Side-chain changes in a minibinder against a VRR-NUC domain protein

The target is a VRR-NUC endonuclease domain-containing protein from unclassified Caudoviricetes.

Target sequence: MATTPEGKVKAEVKKVLAQFGEHIDGFWPVPSGLGESHLDYVGCVDTPQGGRFFAIETKAPGKKPTPRQALRIENVKKAGGVVFVIDGTPKTDTVGQLFSWLKVVTSGGNS

Starting binder sequence: MSELERYARANFRIARRVLEREGVSEAKIREIEREIAELASKQRTQENVKQAFMLVLIKHAPPYAAQFVHHYRRWRRRQ

The structures and binding effects described here, however plausible, are all predicted rather than measured.

1. The change L39H, in helix 2 of the binder, ranks higher than the starting design. Leucine lies against the target's loop residue L34, and histidine keeps the same partner, so the contacts do not explain the gain. A more polar ring may simply suit this spot better. H39 is carried forward.

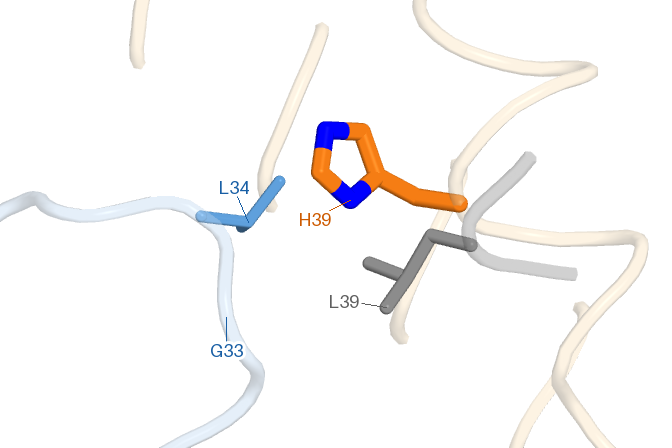
L39H beside target G33 and L34, with the old side chain in gray, the new one in orange and the target's residues in blue. The close-ups each come from a single predicted structure, whose polar contacts are dashed; the discussion ignores those that don't recur across predictions.

2. With K59H in helix 3 and H70N in helix 4, the design ranks far lower than the best design so far. Beforehand, K59 rests against target E36 and H70 donates or accepts a hydrogen bond at target D46; afterwards, the binder cannot be placed reliably. The shorter side chains may fall short of these partners, but their effects cannot be separated. Neither is kept.

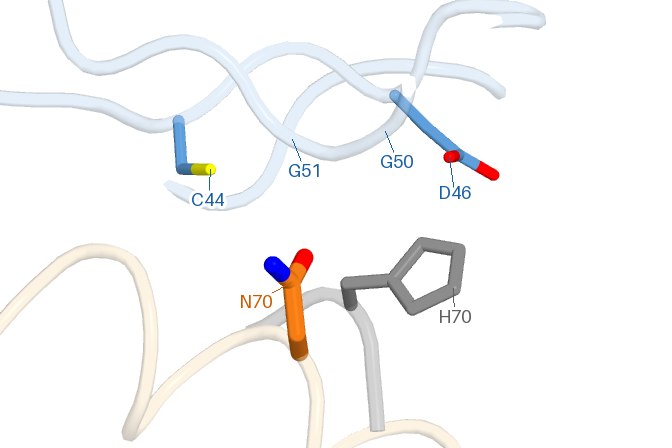
H70N with target C44, D46, G50 and G51.

3. Pairing H39F in helix 2 with K50T in helix 3 ranks far lower, and both changes are dropped. No dependable model of the complex emerges. Phenylalanine removes the polarity of the ring beside target L34, while threonine, short and uncharged, cannot reproduce the salt bridge from K50 to target D25. The lost charge is a plausible cause, though it is not tested alone.

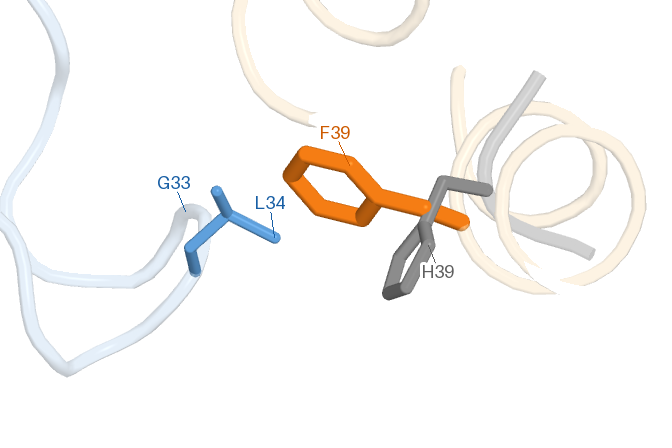
H39F with target G33 and L34.

4. A66G and H70Y, both in helix 4, together rank far higher. A66 sits against target G51, R52 and F53, whereas glycine only grazes these residues and target C44. Y70 gives up the histidine's hydrogen bond to target D46 and lies on target G50 and G51, whose lack of side chains leaves backbone open to a flat ring. Binder Q67 gains a hydrogen bond to the target's G51 backbone and binder P62 meets target G81, while binder L55 leaves target P29. Removing the methyl group may let the helix settle closer as the tyrosine covers the loop, but the credit belongs to the pair. Both are carried forward.

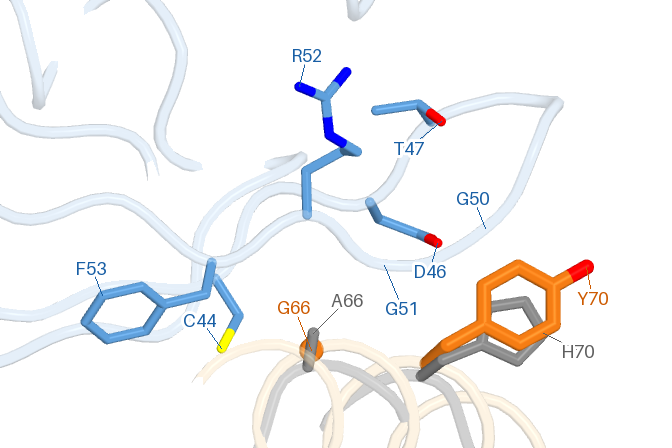
A66G and H70Y with target C44, D46, T47 and G50 to F53.

5. The design carrying E3A in helix 1 and A61K in the loop before helix 4 ranks higher. Position 3 has no lasting contact with the target in either form. K61 brushes target A79, where alanine had no steady partner, and binder P62 loses its contact with target G81. These small differences do not account for the result. Both changes make the binder more positive, which might suit the acidic residues of the site, and both are retained.

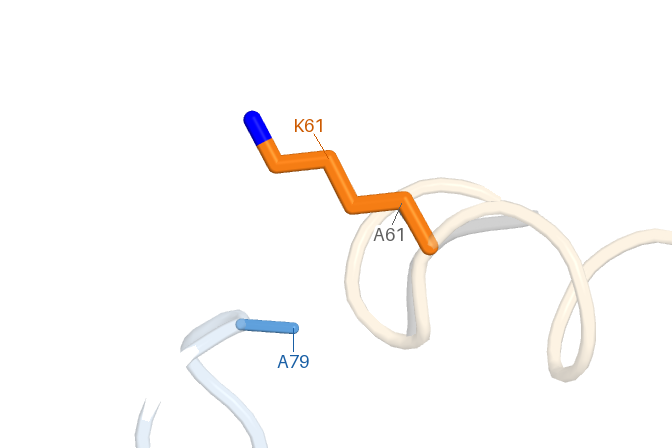
A61K with target A79.

6. Combining I58V in helix 3 with V69A in helix 4 ranks far lower than the best design so far. V58 still reaches target F53 but no longer V42, and A69 keeps target C44 but not D25. Salt bridges from binder R73 to target D25 and from binder R77 to target D46 also disappear, although R73 now rests against D25 and binder P62 regains target G81. Trimming both side chains probably loosens the fit on the target's strands, but this trial cannot say which matters more. The pair is discarded.

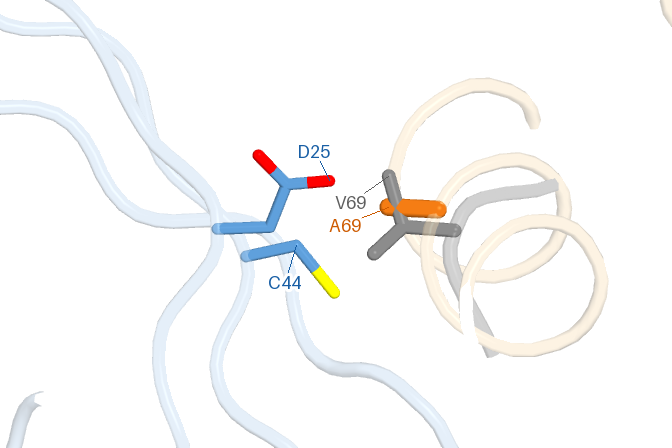
V69A with target D25 and C44.

7. On its own, G66S in helix 4 ranks lower. Serine presses on target C44, G51, R52 and F53, which glycine only skims, and adds a hydrogen bond to the G51 backbone. Binder L55 and Y70 pick up target P29 and D46, respectively. However, binder P63 leaves target G80, and binder E47 comes near the similarly charged target D25. The likely reading is that even a small side chain here shifts the binder, at a cost that the added contacts do not repay. Glycine stays.

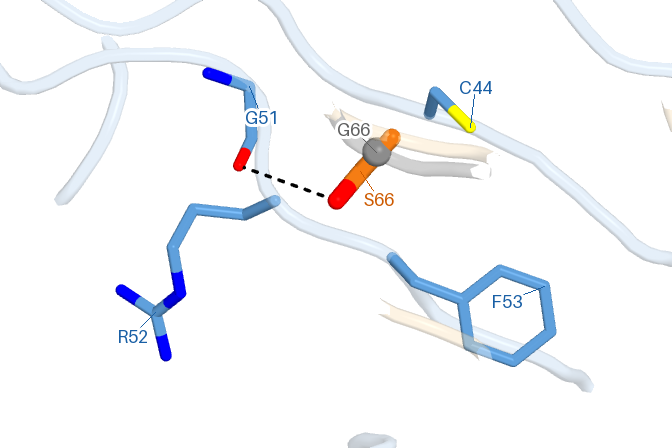
G66S with target C44, G51, R52 and F53.

8. A65G and Y72A, both in helix 4, give a design that ranks far lower and is set aside. The light touch of A65 on target C44 and F53 vanishes, while position 72 has no stable target contact before or after. Binder Y70 gains target D46, but binder R77 loses its salt bridge to that residue and binder P63 parts from target G80. Since little direct contact is removed, the cause may lie within the binder: a second consecutive glycine could weaken the helix, and the tyrosine may support the fold.

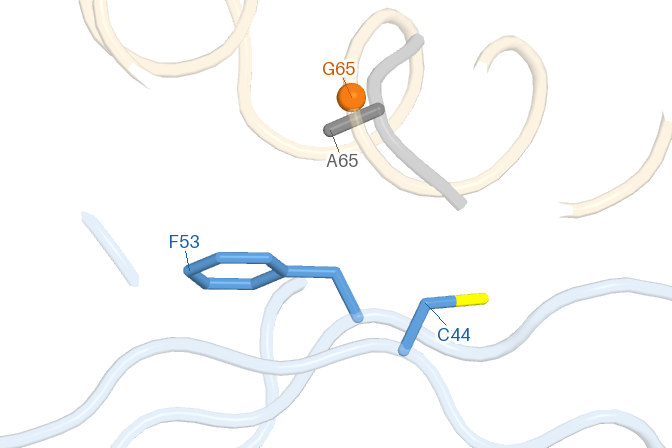
A65G with target C44 and F53.

9. When R73H and R77F are made near the end of helix 4, the design ranks far lower. R73 ordinarily forms salt bridges with target D25 and D46, hydrogen-bonds to the target's E22 backbone and lies along target H23, while R77 also pairs with D46. The variant has no trustworthy docked position. Neither histidine nor phenylalanine offers arginine's reach and steady positive charge, which this acidic patch appears to favor. Both arginines remain.

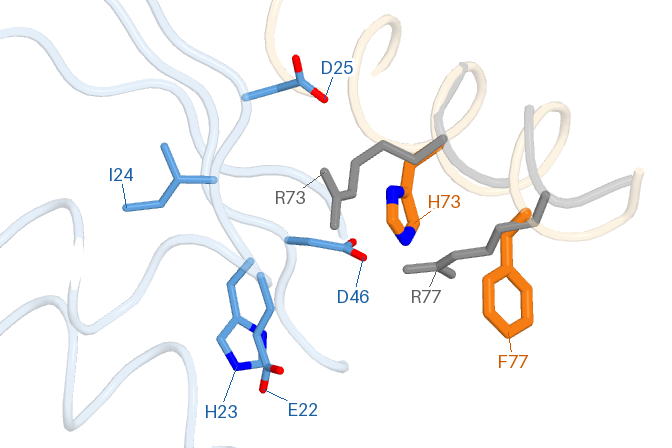
R73H and R77F, with the variant overlaid on the earlier design's pose, beside target E22, H23, I24, D25 and D46.

10. The helix 4 changes P62I and R74N rank far lower and are not adopted. In the best design so far, P62 nestles against target F53 and A79, and R74 forms a salt bridge with target D46. The variant's placement is too uncertain to read new contacts from it. Isoleucine could disturb the start of the helix, where proline fits well, and asparagine removes a charge; either might be responsible.

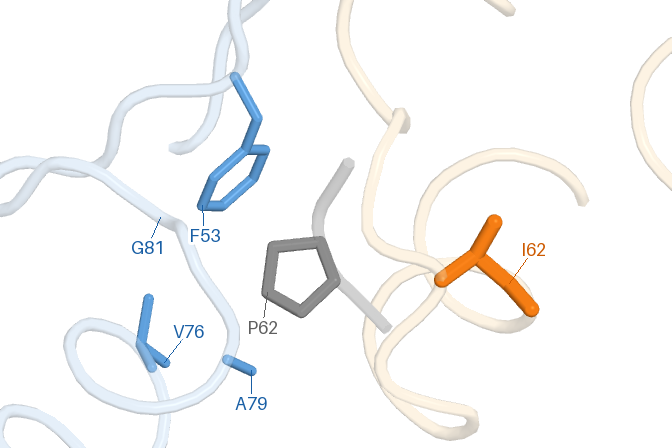
P62I, with the variant overlaid on the earlier design's pose, beside target F53, V76, A79 and G81.

11. V69Y, in the middle of helix 4, ranks lower. Tyrosine keeps valine's contacts with target D25 and C44, extends to target H23, V45 and D46, and hydrogen-bonds to the H23 backbone. Binder M54 also reaches C44. Yet the salt bridges from binder R73 to D25 and binder R77 to D46 are lost, and binder E47 approaches the negative charge of D25. The large ring seems to intrude where the arginines meet their partners, and valine is retained.

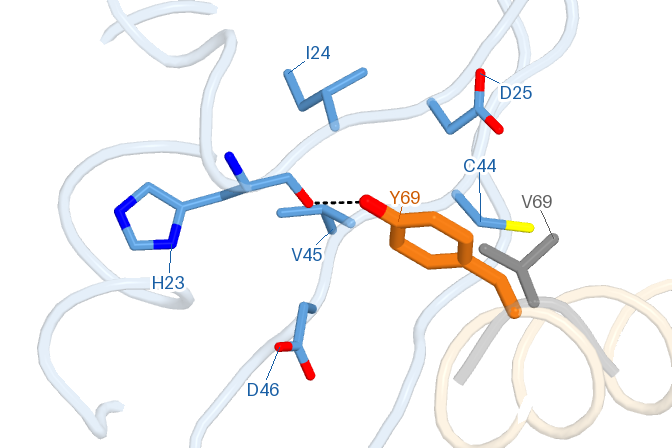
V69Y with target H23 to D25 and C44 to D46.

12. With the single change Q51M in helix 3, the design ranks far lower. Methionine lies on target F27 just as glutamine does. Elsewhere, binder M54 gains target D25 and C44, and binder Y70 slips off target G51. This suggests a shift in the binder's seating, perhaps because a polar group at position 51 is missed, but the contacts do not clearly explain so large a fall. Q51 stays.

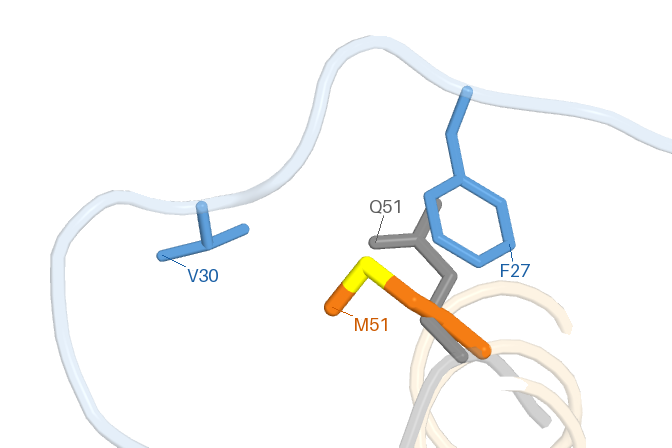
Q51M with target F27 and V30.

13. Together, G66R and R74V in helix 4 rank far lower, and neither is kept. The prediction settles on no convincing arrangement of the two proteins. Arginine probably cannot fit where glycine skims target C44 and G51 to F53, in keeping with the result for serine. Valine also removes the charge that R74 presents to target D46, so crowding need not be the whole cause.

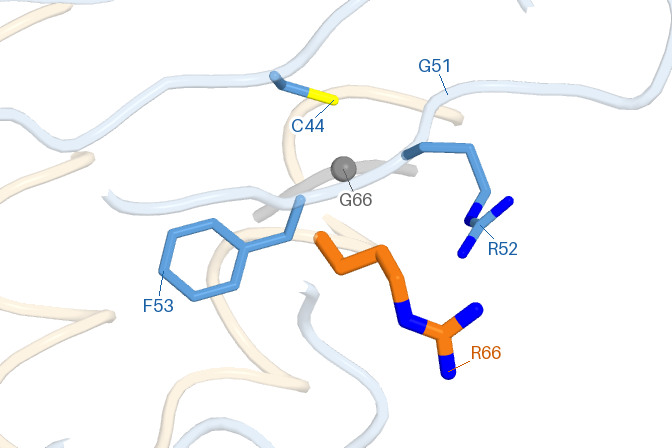
G66R with target C44, G51, R52 and F53.

14. V69I and Y72F, both in helix 4, rank about level with the best design so far. Isoleucine touches target D25 and C44 as valine does, and position 72 still has no steady target partner. Binder R76 gains a salt bridge with D25, without evident benefit. A branched aliphatic residue at 69 and an aromatic ring at 72 appear sufficient, but the changes are not carried forward.

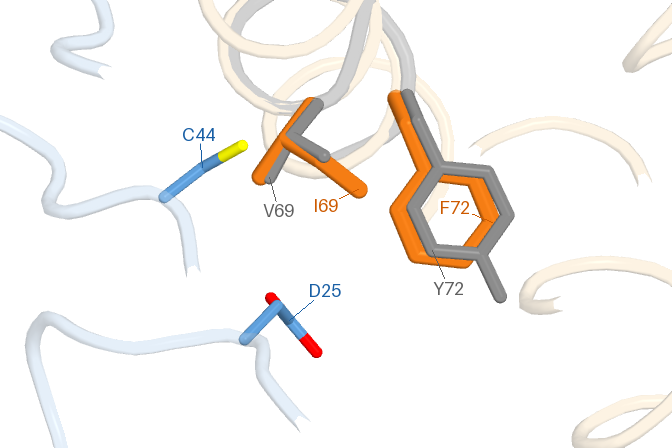
V69I and Y72F with target D25 and C44.

15. Introducing L55W in helix 3 and A65D in helix 4 makes the design rank far lower. L55 fits against target F27 and L34, and A65 lightly meets target C44 and F53; the variant cannot be positioned with any certainty. Tryptophan may be too bulky for the leucine's space, and aspartate would bring a charge against a nonpolar surface. Both are dropped.

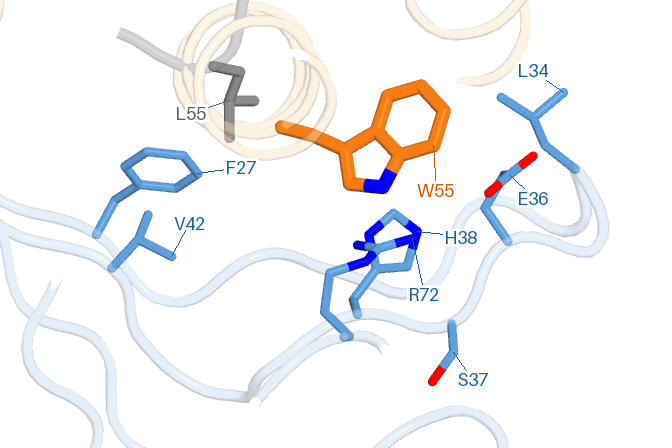
L55W with target F27, L34, E36, S37, H38, V42 and R72.

16. The helix 3 pair Q51S and M54N ranks far lower and is rejected. Both original side chains lie on target F27, and without them no credible complex is predicted. Serine and asparagine are short and polar, so they would probably leave much of that aromatic ring uncovered. The share of each change is unknown.

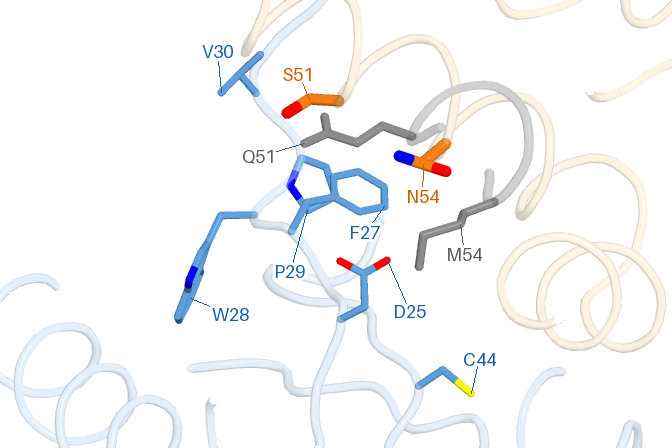
Q51S and M54N with target D25, F27 to V30 and C44.

17. Q51H with I58V, both in helix 3, ranks about the same as the best design so far, which stays in place. Histidine keeps the contact with target F27 and, like glutamine, combines moderate size with polarity. V58 holds target F53 but loses V42, while binder P62 gains target G81. Unless the two changes offset each other, I58V is tolerated, which points to V69A, alone or in combination, as the likelier cause of the fall in trial 6.

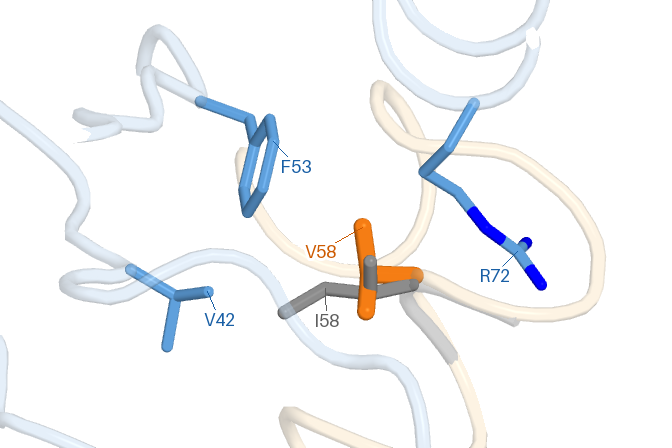
I58V with target V42, F53 and R72.

The best design overall is that of trial 5, which carries E3A, L39H, A61K, A66G and H70Y. It ranks far higher than the starting design, and its interface is predicted with confidence.

Final binder sequence: MSALERYARANFRIARRVLEREGVSEAKIREIEREIAEHASKQRTQENVKQAFMLVLIKHKPPYAGQFVYHYRRWRRRQ

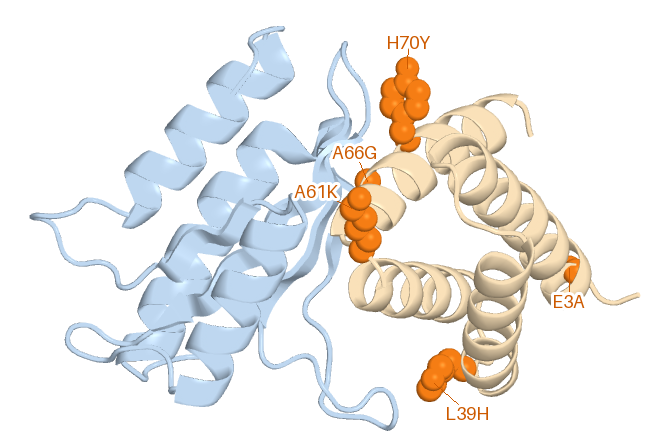
The whole final complex, with the target in pale blue, the binder in pale orange and the side chains that differ from the start as orange spheres.

The predictions favor a binder whose helices 3 and 4 cover the target's nonpolar strand surface and meet its acidic residues with long, positive side chains. Binder Q51, M54 and L55 gather on target F27, binder I58 and P62 on target F53, and binder V69 on target C44 and D25. Binder K50 and R73 pair with target D25, and binder R73, R74 and R77 with target D46. Position 51 appears to need a polar side chain of moderate size, and positions 58 and 69 suit valine or isoleucine. At the target's G50 and G51 loop, the favored combination is glycine at binder position 66 and tyrosine at 70, with Q67 bonding to the target backbone. Beside target L34, histidine at 39 is preferred to leucine.

The predictions disfavor adding a side chain at 66, tyrosine at 69 and methionine at 51. Paired changes also argue, less specifically, against removing the positive charges, shortening the residues over target F27, reducing 69 or 72 to alanine, enlarging L55, or replacing P62 or A65. Additional contacts do not by themselves improve predicted binding, particularly when they displace salt bridges or bring an acidic binder residue near target D25.